# Single replacements in a nanobody modelled against a RelE/StbE toxin

The target was an addiction module toxin of the RelE/StbE family, a group of toxins from bacterial toxin–antitoxin systems. The site was a helical surface bearing both charged and hydrophobic side chains.

Target sequence: MKYKVIIRQKAEKQLNKLDDSMKLKIMRYIKQNLNNTDNPKKFGKALRYNLKGFWRYRVENYRIIAKIEKDKLVILIVQIDKRDKIYI

Starting nanobody (VHH) sequence: QLQLVESGGGLVQAGGSMRLSCAASGFIDDYIMGWHRQAPGKQRELVAKIFIRLTKYDDSVKGRFTISRDNTKNTVYLQMNSLKVEDTAVYYCAALIYSGNRFRRYWGQGTQVTVSS

Predicted complex (target, then binder):
């Protein structure tokens, strides 16, 4: 079973604000490691406390925050920002 | 190496419309694709770019120009409406690629757009 990545509007806006180099690196990471994966947890870390139920992936000093929806086979990317600014 | 070939340029009256096409020799799905233009005596400047569905436009063309892509044809388009004399330039298709931990930029040969008053 393979997961499809969906990028939520907030995360799309965050991605659109990045310079082209970081934009390309983050999207390449998503394509290579997340889209069409059968193991969405492999490279991620489950978050705790107020972010329980979310997963985090790292690309340089940026973090991708996602919700893994097993019943829909979807990785929903909800936030993309620098590591020091990741709080929902 | 990726090759980009523009077409669709020519002469058009001010207020008119024109559609440019950029055919790529390979898959462009993960690339930042764009149109740049260079008027005589000026530097090449960004007109529009597209990454997946995310678009950005120069302020001088916003609302008049639309960039789009058809990944099944490896083609990028620039629909230009309400053309002005100042839009006269050579228009270049460009691709920005991140592969093998390197950034590479590819250019087409350009197509002339001339807007007459």
């Amino acid at each position: 079973m393979k997961y499809k990545v969906i990028i939520r509007q907030k995360a799309e806006k965050q991605l659109n604000k990045l310079d082209d180099s970081m934009k390309l690196k983050i999207m390449r990471y998503i394509k290579q490691n997340l889209n069409n994966t059968d193991n969405p947890k492999k490279f991620g870390k489950a978050l705790r406390y107020n972010l329980k139920g979310f997963w985090r992936y790292r690309v340089e000093n940026y973090r991708i925050i996602a919700k893994i929806e097993k019943d829909k086979l979807v990785i929903l990317i909800v936030q993309i920002d620098k590591r020091d600014k990741i709080y929902i | 190496q990726l090759q980009l070939v523009e077409s669709g340029g020519g002469l058009v009256q001010a207020g008119g419309s024109m559609r440019l096409s950029c055919a790529a020799s390979g898959f462009i799905d993960d690339y930042i694709m764009g149109w740049h233009r260079q008027a005589p005596g000026k530097q090449r400047e960004l007109v529009a770019k597209i990454f997946i569905r995310l678009t950005k436009y120069d302020d001088s063309v916003k609302g008049r120009f639309t960039i789009s892509r058809d990944n099944t044809k490896n083609t990028v388009y620039l629909q230009m409406n309400s053309l002005k004399v100042e839009d006269t330039a050579v228009y270049y298709c460009a691709a920005l690629i991140y592969s093998g931990n390197r950034f590479r930029r590819y250019w087409g040969q350009g197509t002339q757009v001339t807007v007459s008053s």

All structures and binding changes were computed predictions, not measurements. Residues were numbered sequentially along each chain, without an antibody scheme. Each design introduced one replacement into the template, the best design up to that point.

## 1. K49H

Following K49H in CDR2, the complex showed impaired predicted binding. The lysine had formed a salt bridge with target D20 while lying near the like-charged target K23. The variant could not be placed reliably, so its contacts were unknown. Histidine is shorter and mostly neutral, and probably could not sustain the bridge. K49 was retained.

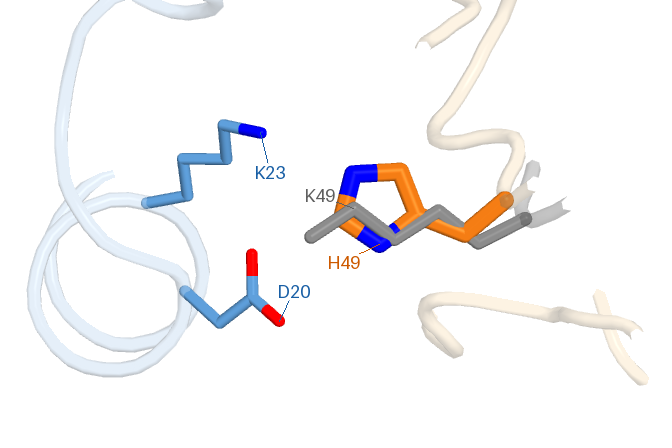
K49H beside target D20 and K23, with the old side chain in gray, the new one in orange and target residues in blue. Here and below, any dashes link polar atoms that lie close in one sampled model; the text follows the consensus of the predictions, so the two can differ.

## 2. I97N

With I97N in CDR3, the predicted affinity for the target rose. Both isoleucine and asparagine only grazed target L24, so the contacts did not explain the gain, although an effect on loop conformation was possible. This design became the template.

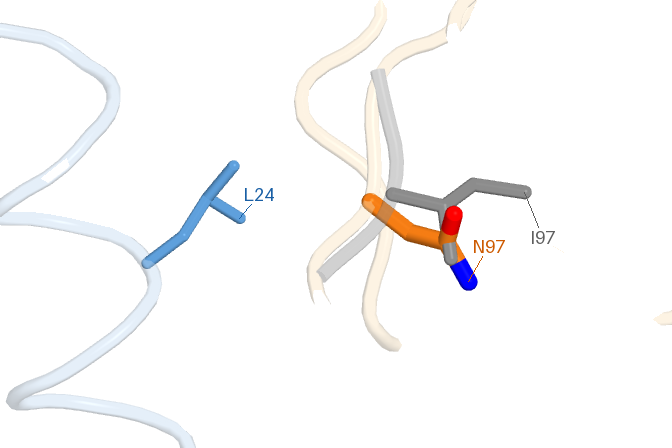
I97N near target L24.

## 3. L54F

Taken on its own, L54F in CDR2 appeared to favor binding in the prediction. Leucine had rested against target E12, whereas phenylalanine extended across target E12, K13 and N16. Elsewhere, binder D30 gained contact with target M27, binder I52 met target E12, and binder F51 exchanged target L24 for L15. The broad ring probably covered more of the helix, where even polar side chains offer methylene groups for packing. The replacement was carried forward with I97N.

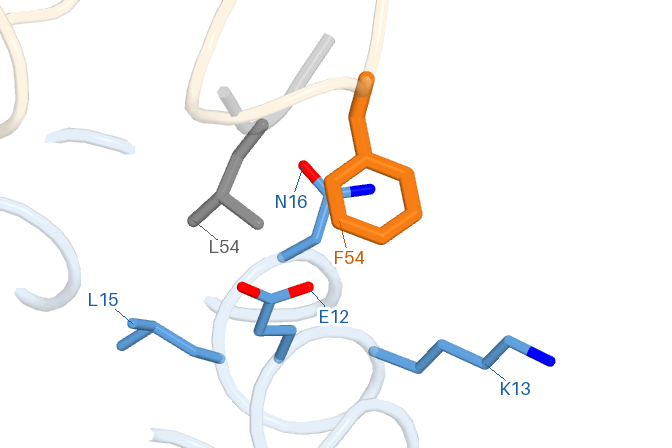
L54F with target E12, K13, L15 and N16.

## 4. Y98N

Predicted binding for Y98N in CDR3 was far worse than that of the template. Tyrosine had lain against target L24, K25 and R28. Asparagine packed only against L24, although a backbone hydrogen bond to R28 appeared, and binder F103 shifted from target K25 to D20. The small amide apparently could not replace the surface supplied by the ring, and Y98 was kept.

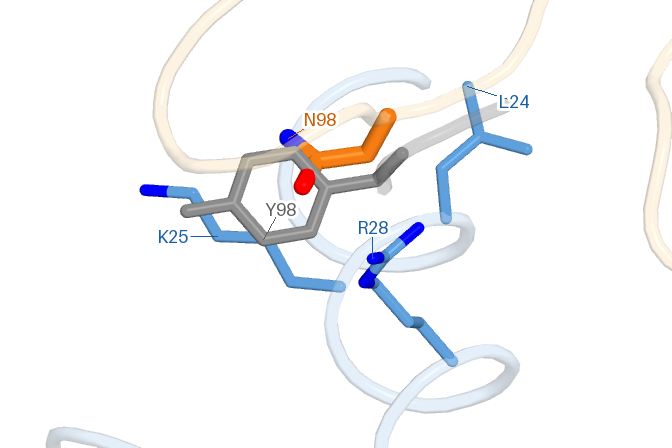
Y98N with target L24, K25 and R28.

## 5. F54I

When F54I was made in CDR2, modelled binding went down sharply. Isoleucine still reached target N16 but lost the ring's contacts with target E12 and K13, while binder I52 gained target M27. Together with the earlier result for leucine, this suggested that the position needed aromatic breadth as well as hydrophobicity. The template was unchanged.

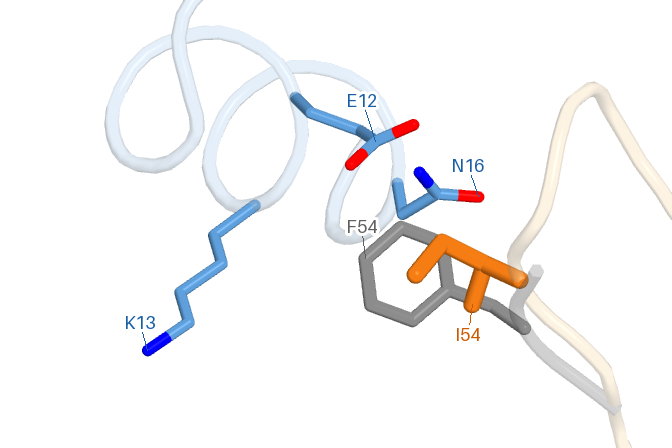
F54I with target E12, K13 and N16.

## 6. I32N

Following I32N in CDR1, predicted binding was severely impaired. Isoleucine had sat against target D20 and L24, and no dependable arrangement of the complex emerged for the variant. A polar amide was probably a poor partner for the hydrocarbon side chain of L24. The template kept I32.

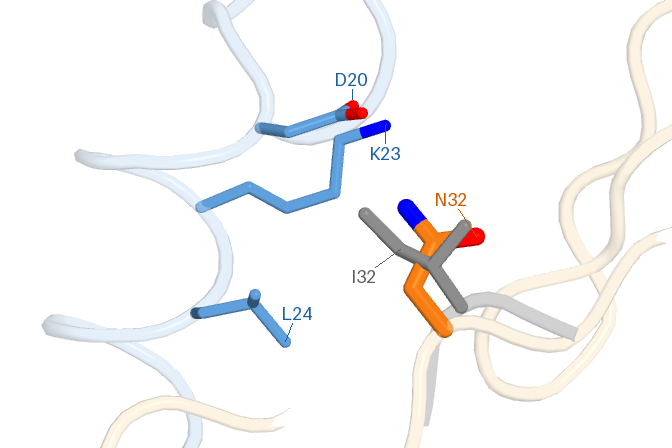
I32N with target D20, K23 and L24.

## 7. R53G

With R53G in CDR2, the computed affinity fell steeply. In the template, arginine formed a salt bridge with target E12, whereas glycine made no consistent contact. Binder D30 also lost target M27, binder F51 lost target L15, and binder I52 moved from target E12 to M27. Loss of the charge pair was a likely cause, perhaps compounded by a more flexible loop. R53 was retained.

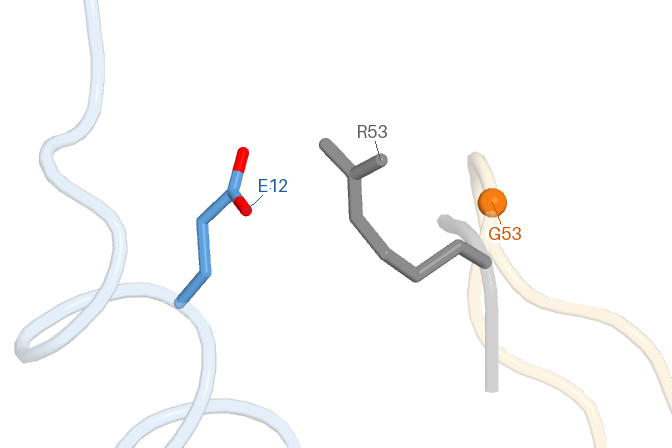
R53G beside target E12.

## 8. R102N

On its own, R102N in CDR3 was predicted to disfavor binding strongly. Neither side chain engaged the target consistently, so no direct contact explained the result. Elsewhere, binder D30 lost target M27, binder I52 lost target E12, and binder F103 traded target K25 for D20, while binder Y98 gained a backbone hydrogen bond to target R28. An indirect effect through loop shape or overall charge was plausible. The replacement was not adopted.

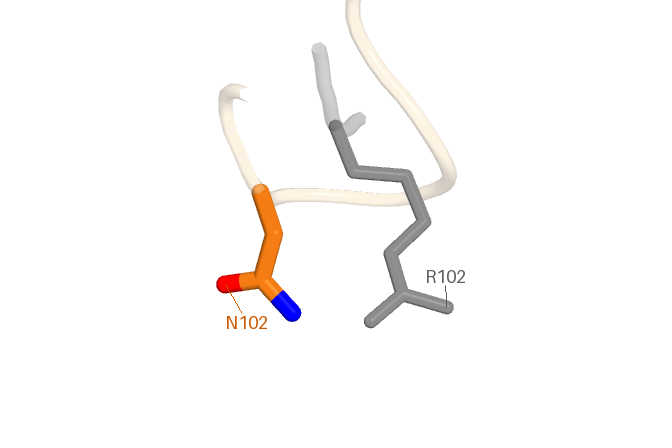
R102N, with no target residue near enough to be drawn.

## 9. Y98D

The design carrying Y98D in CDR3 was expected to bind far less well than the template. Aspartate still contacted target L24, K25 and R28, as tyrosine had, and binder F51 gained target N16. The identity of the partners therefore did not explain the loss. A small carboxylate probably covered them less fully and was costly to desolvate beside L24, despite the nearby positive charges. Tyrosine stayed in the template.

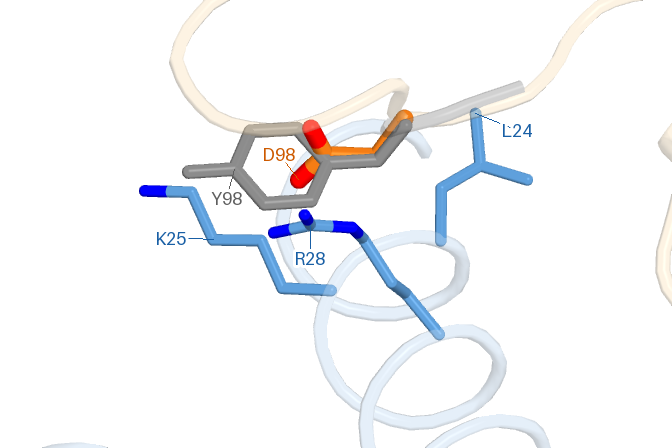
Y98D with target L24, K25 and R28.

## 10. Y98Q

When Y98Q was introduced in CDR3, predicted binding dropped markedly. Whereas tyrosine had spanned target L24, K25 and R28, the glutamine variant yielded no trustworthy binding geometry. Glutamine is longer than asparagine or aspartate, yet all three fared poorly, which pointed to a need for the large, flat ring. Y98 was again retained.

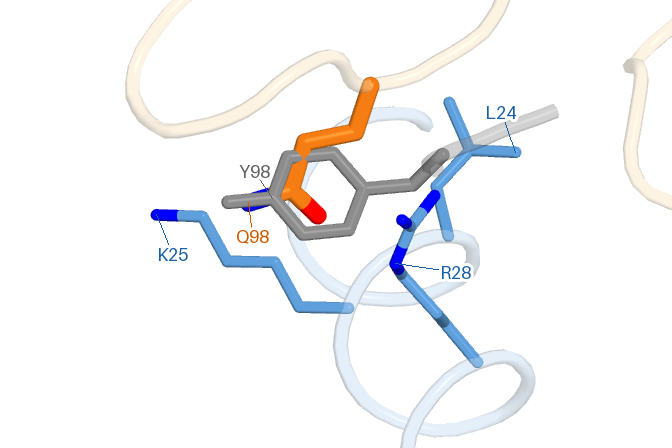
Y98Q with target L24, K25 and R28.

## 11. F103S

Following F103S in CDR3, the modelled complex showed greatly impaired binding. Phenylalanine had covered target S21, L24 and K25, sharing L24 and K25 with binder Y98. The variant's position on the target was too uncertain for contacts to be assigned. Serine was presumably too small and polar to cover this patch, and F103 was kept.

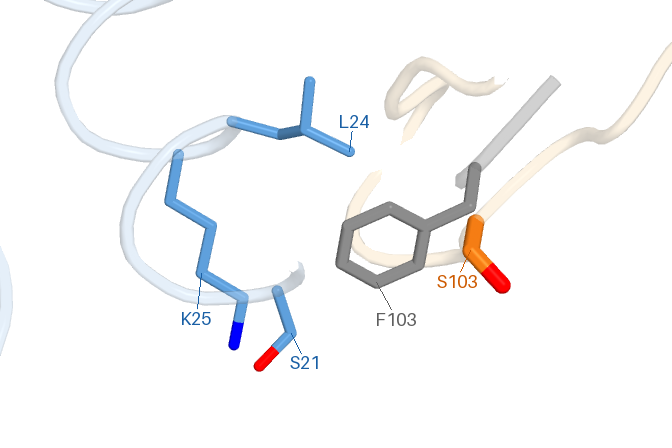
F103S with target S21, L24 and K25.

## 12. I32H

With I32H in CDR1, the predicted affinity fell far below that of the template. Isoleucine had contacted target D20 and L24, but the histidine variant, like the asparagine variant, could not be positioned with confidence. Similar losses with two differently shaped polar residues suggested a preference for an aliphatic side chain here. I32 remained in place.

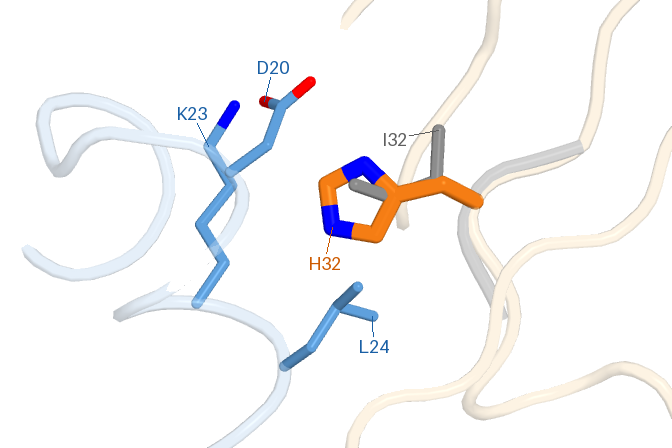
I32H laid onto the template's pose, with target D20, K23 and L24.

## 13. D29V

Taken alone, D29V in CDR1 appeared roughly neutral for predicted binding. Aspartate and valine each made only glancing contact with target M27. Tolerance of such different chemistry was consistent with a position at the margin of the interface. The replacement was not carried forward.

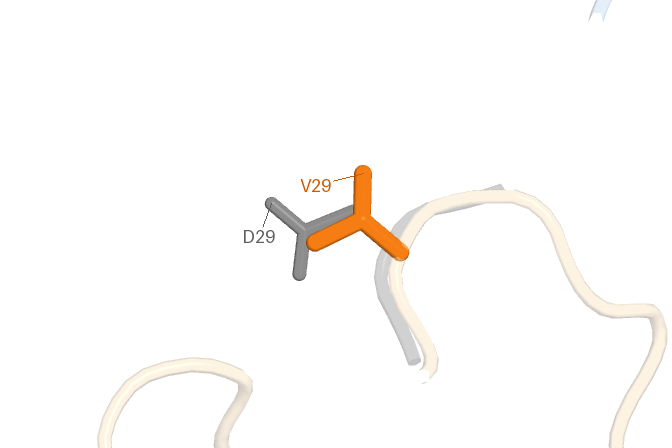
D29V, with no target residue close enough to be shown.

## 14. F51I

Computed binding for F51I in CDR2 was much weaker than that of the template. Phenylalanine had contacted target L15, K23 and M27, and isoleucine kept K23 and M27 but no longer reached L15. In addition, binder D30 lost target M27, binder F54 lost target K13, and binder I52 moved from target E12 to M27. The ring probably both filled the space toward L15 and helped seat its neighbors. F51 was retained.

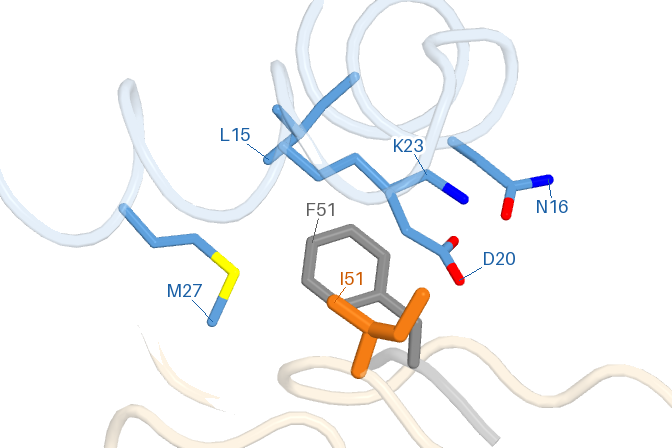
F51I with target L15, N16, D20, K23 and M27.

## 15. R53Y

When R53Y was made in CDR2, predicted binding went down. The salt bridge with target E12 gave way to a hydrogen bond with the same residue. The loss was milder than with glycine, suggesting that a neutral hydrogen bond partly substituted for the charge pair. The template kept arginine.

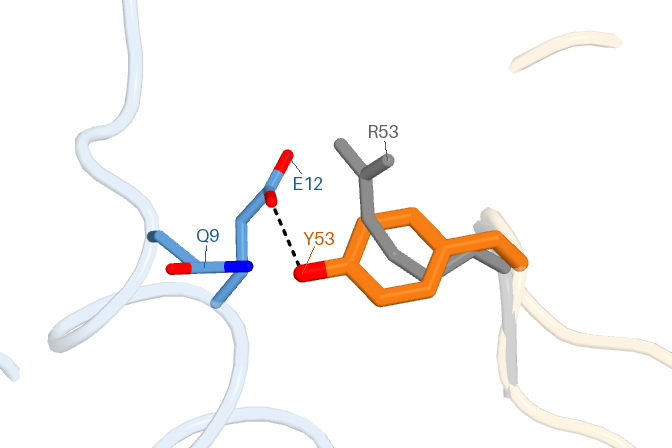
R53Y with target Q9 and E12.

## 16. K49R

Following K49R in CDR2, the complex showed improved predicted binding. Arginine preserved the lysine's salt bridge with target D20, although it lay close to the positive charge of target K23, and binder F51 gained contact with target N16. The longer side chain and its guanidinium group may have met D20 with better geometry while keeping the charge that histidine largely lacked. This design became the template.

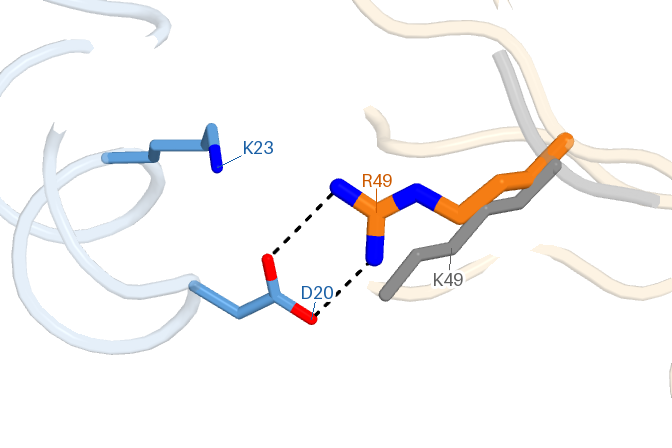
K49R beside target D20 and K23.

## The best design and the target's preferences

The best design combined I97N, L54F and K49R. It was predicted to bind far better than the starting nanobody, and its interface was modelled with confidence.

Final sequence: QLQLVESGGGLVQAGGSMRLSCAASGFIDDYIMGWHRQAPGKQRELVARIFIRFTKYDDSVKGRFTISRDNTKNTVYLQMNSLKVEDTAVYYCAALNYSGNRFRRYWGQGTQVTVSS

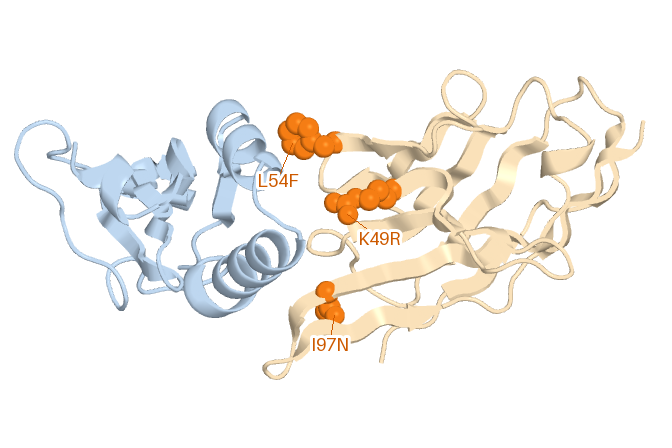
The whole final complex, with the target in pale blue, the binder in pale orange and side chains that differ from the start as orange spheres.

The predictions favored broad aromatic coverage of the helical site. In CDR2, F51 lay against target L15, N16, K23 and M27, and F54 covered target E12, K13 and N16. In CDR3, Y98 and F103 converged on target L24 and K25. The aliphatic binder residues I32 and L96 also met L24, although L96 was never varied.

Around this packing, the predictions favored complementary charges, with arginine at binder positions 49 and 53 facing target D20 and E12, respectively. Binder D30 paired with target K31, but its contribution was untested. Binder N97 and R102 were preferred for reasons that direct contacts did not reveal, and position 29 accepted either aspartate or valine.

The predictions argued against exchanging the rings at binder positions 51 and 54 for branched aliphatic residues, replacing I32 with a polar residue, substituting smaller polar or acidic side chains for Y98, shrinking F103 to serine, or removing the positive charge at 49, 53 or 102.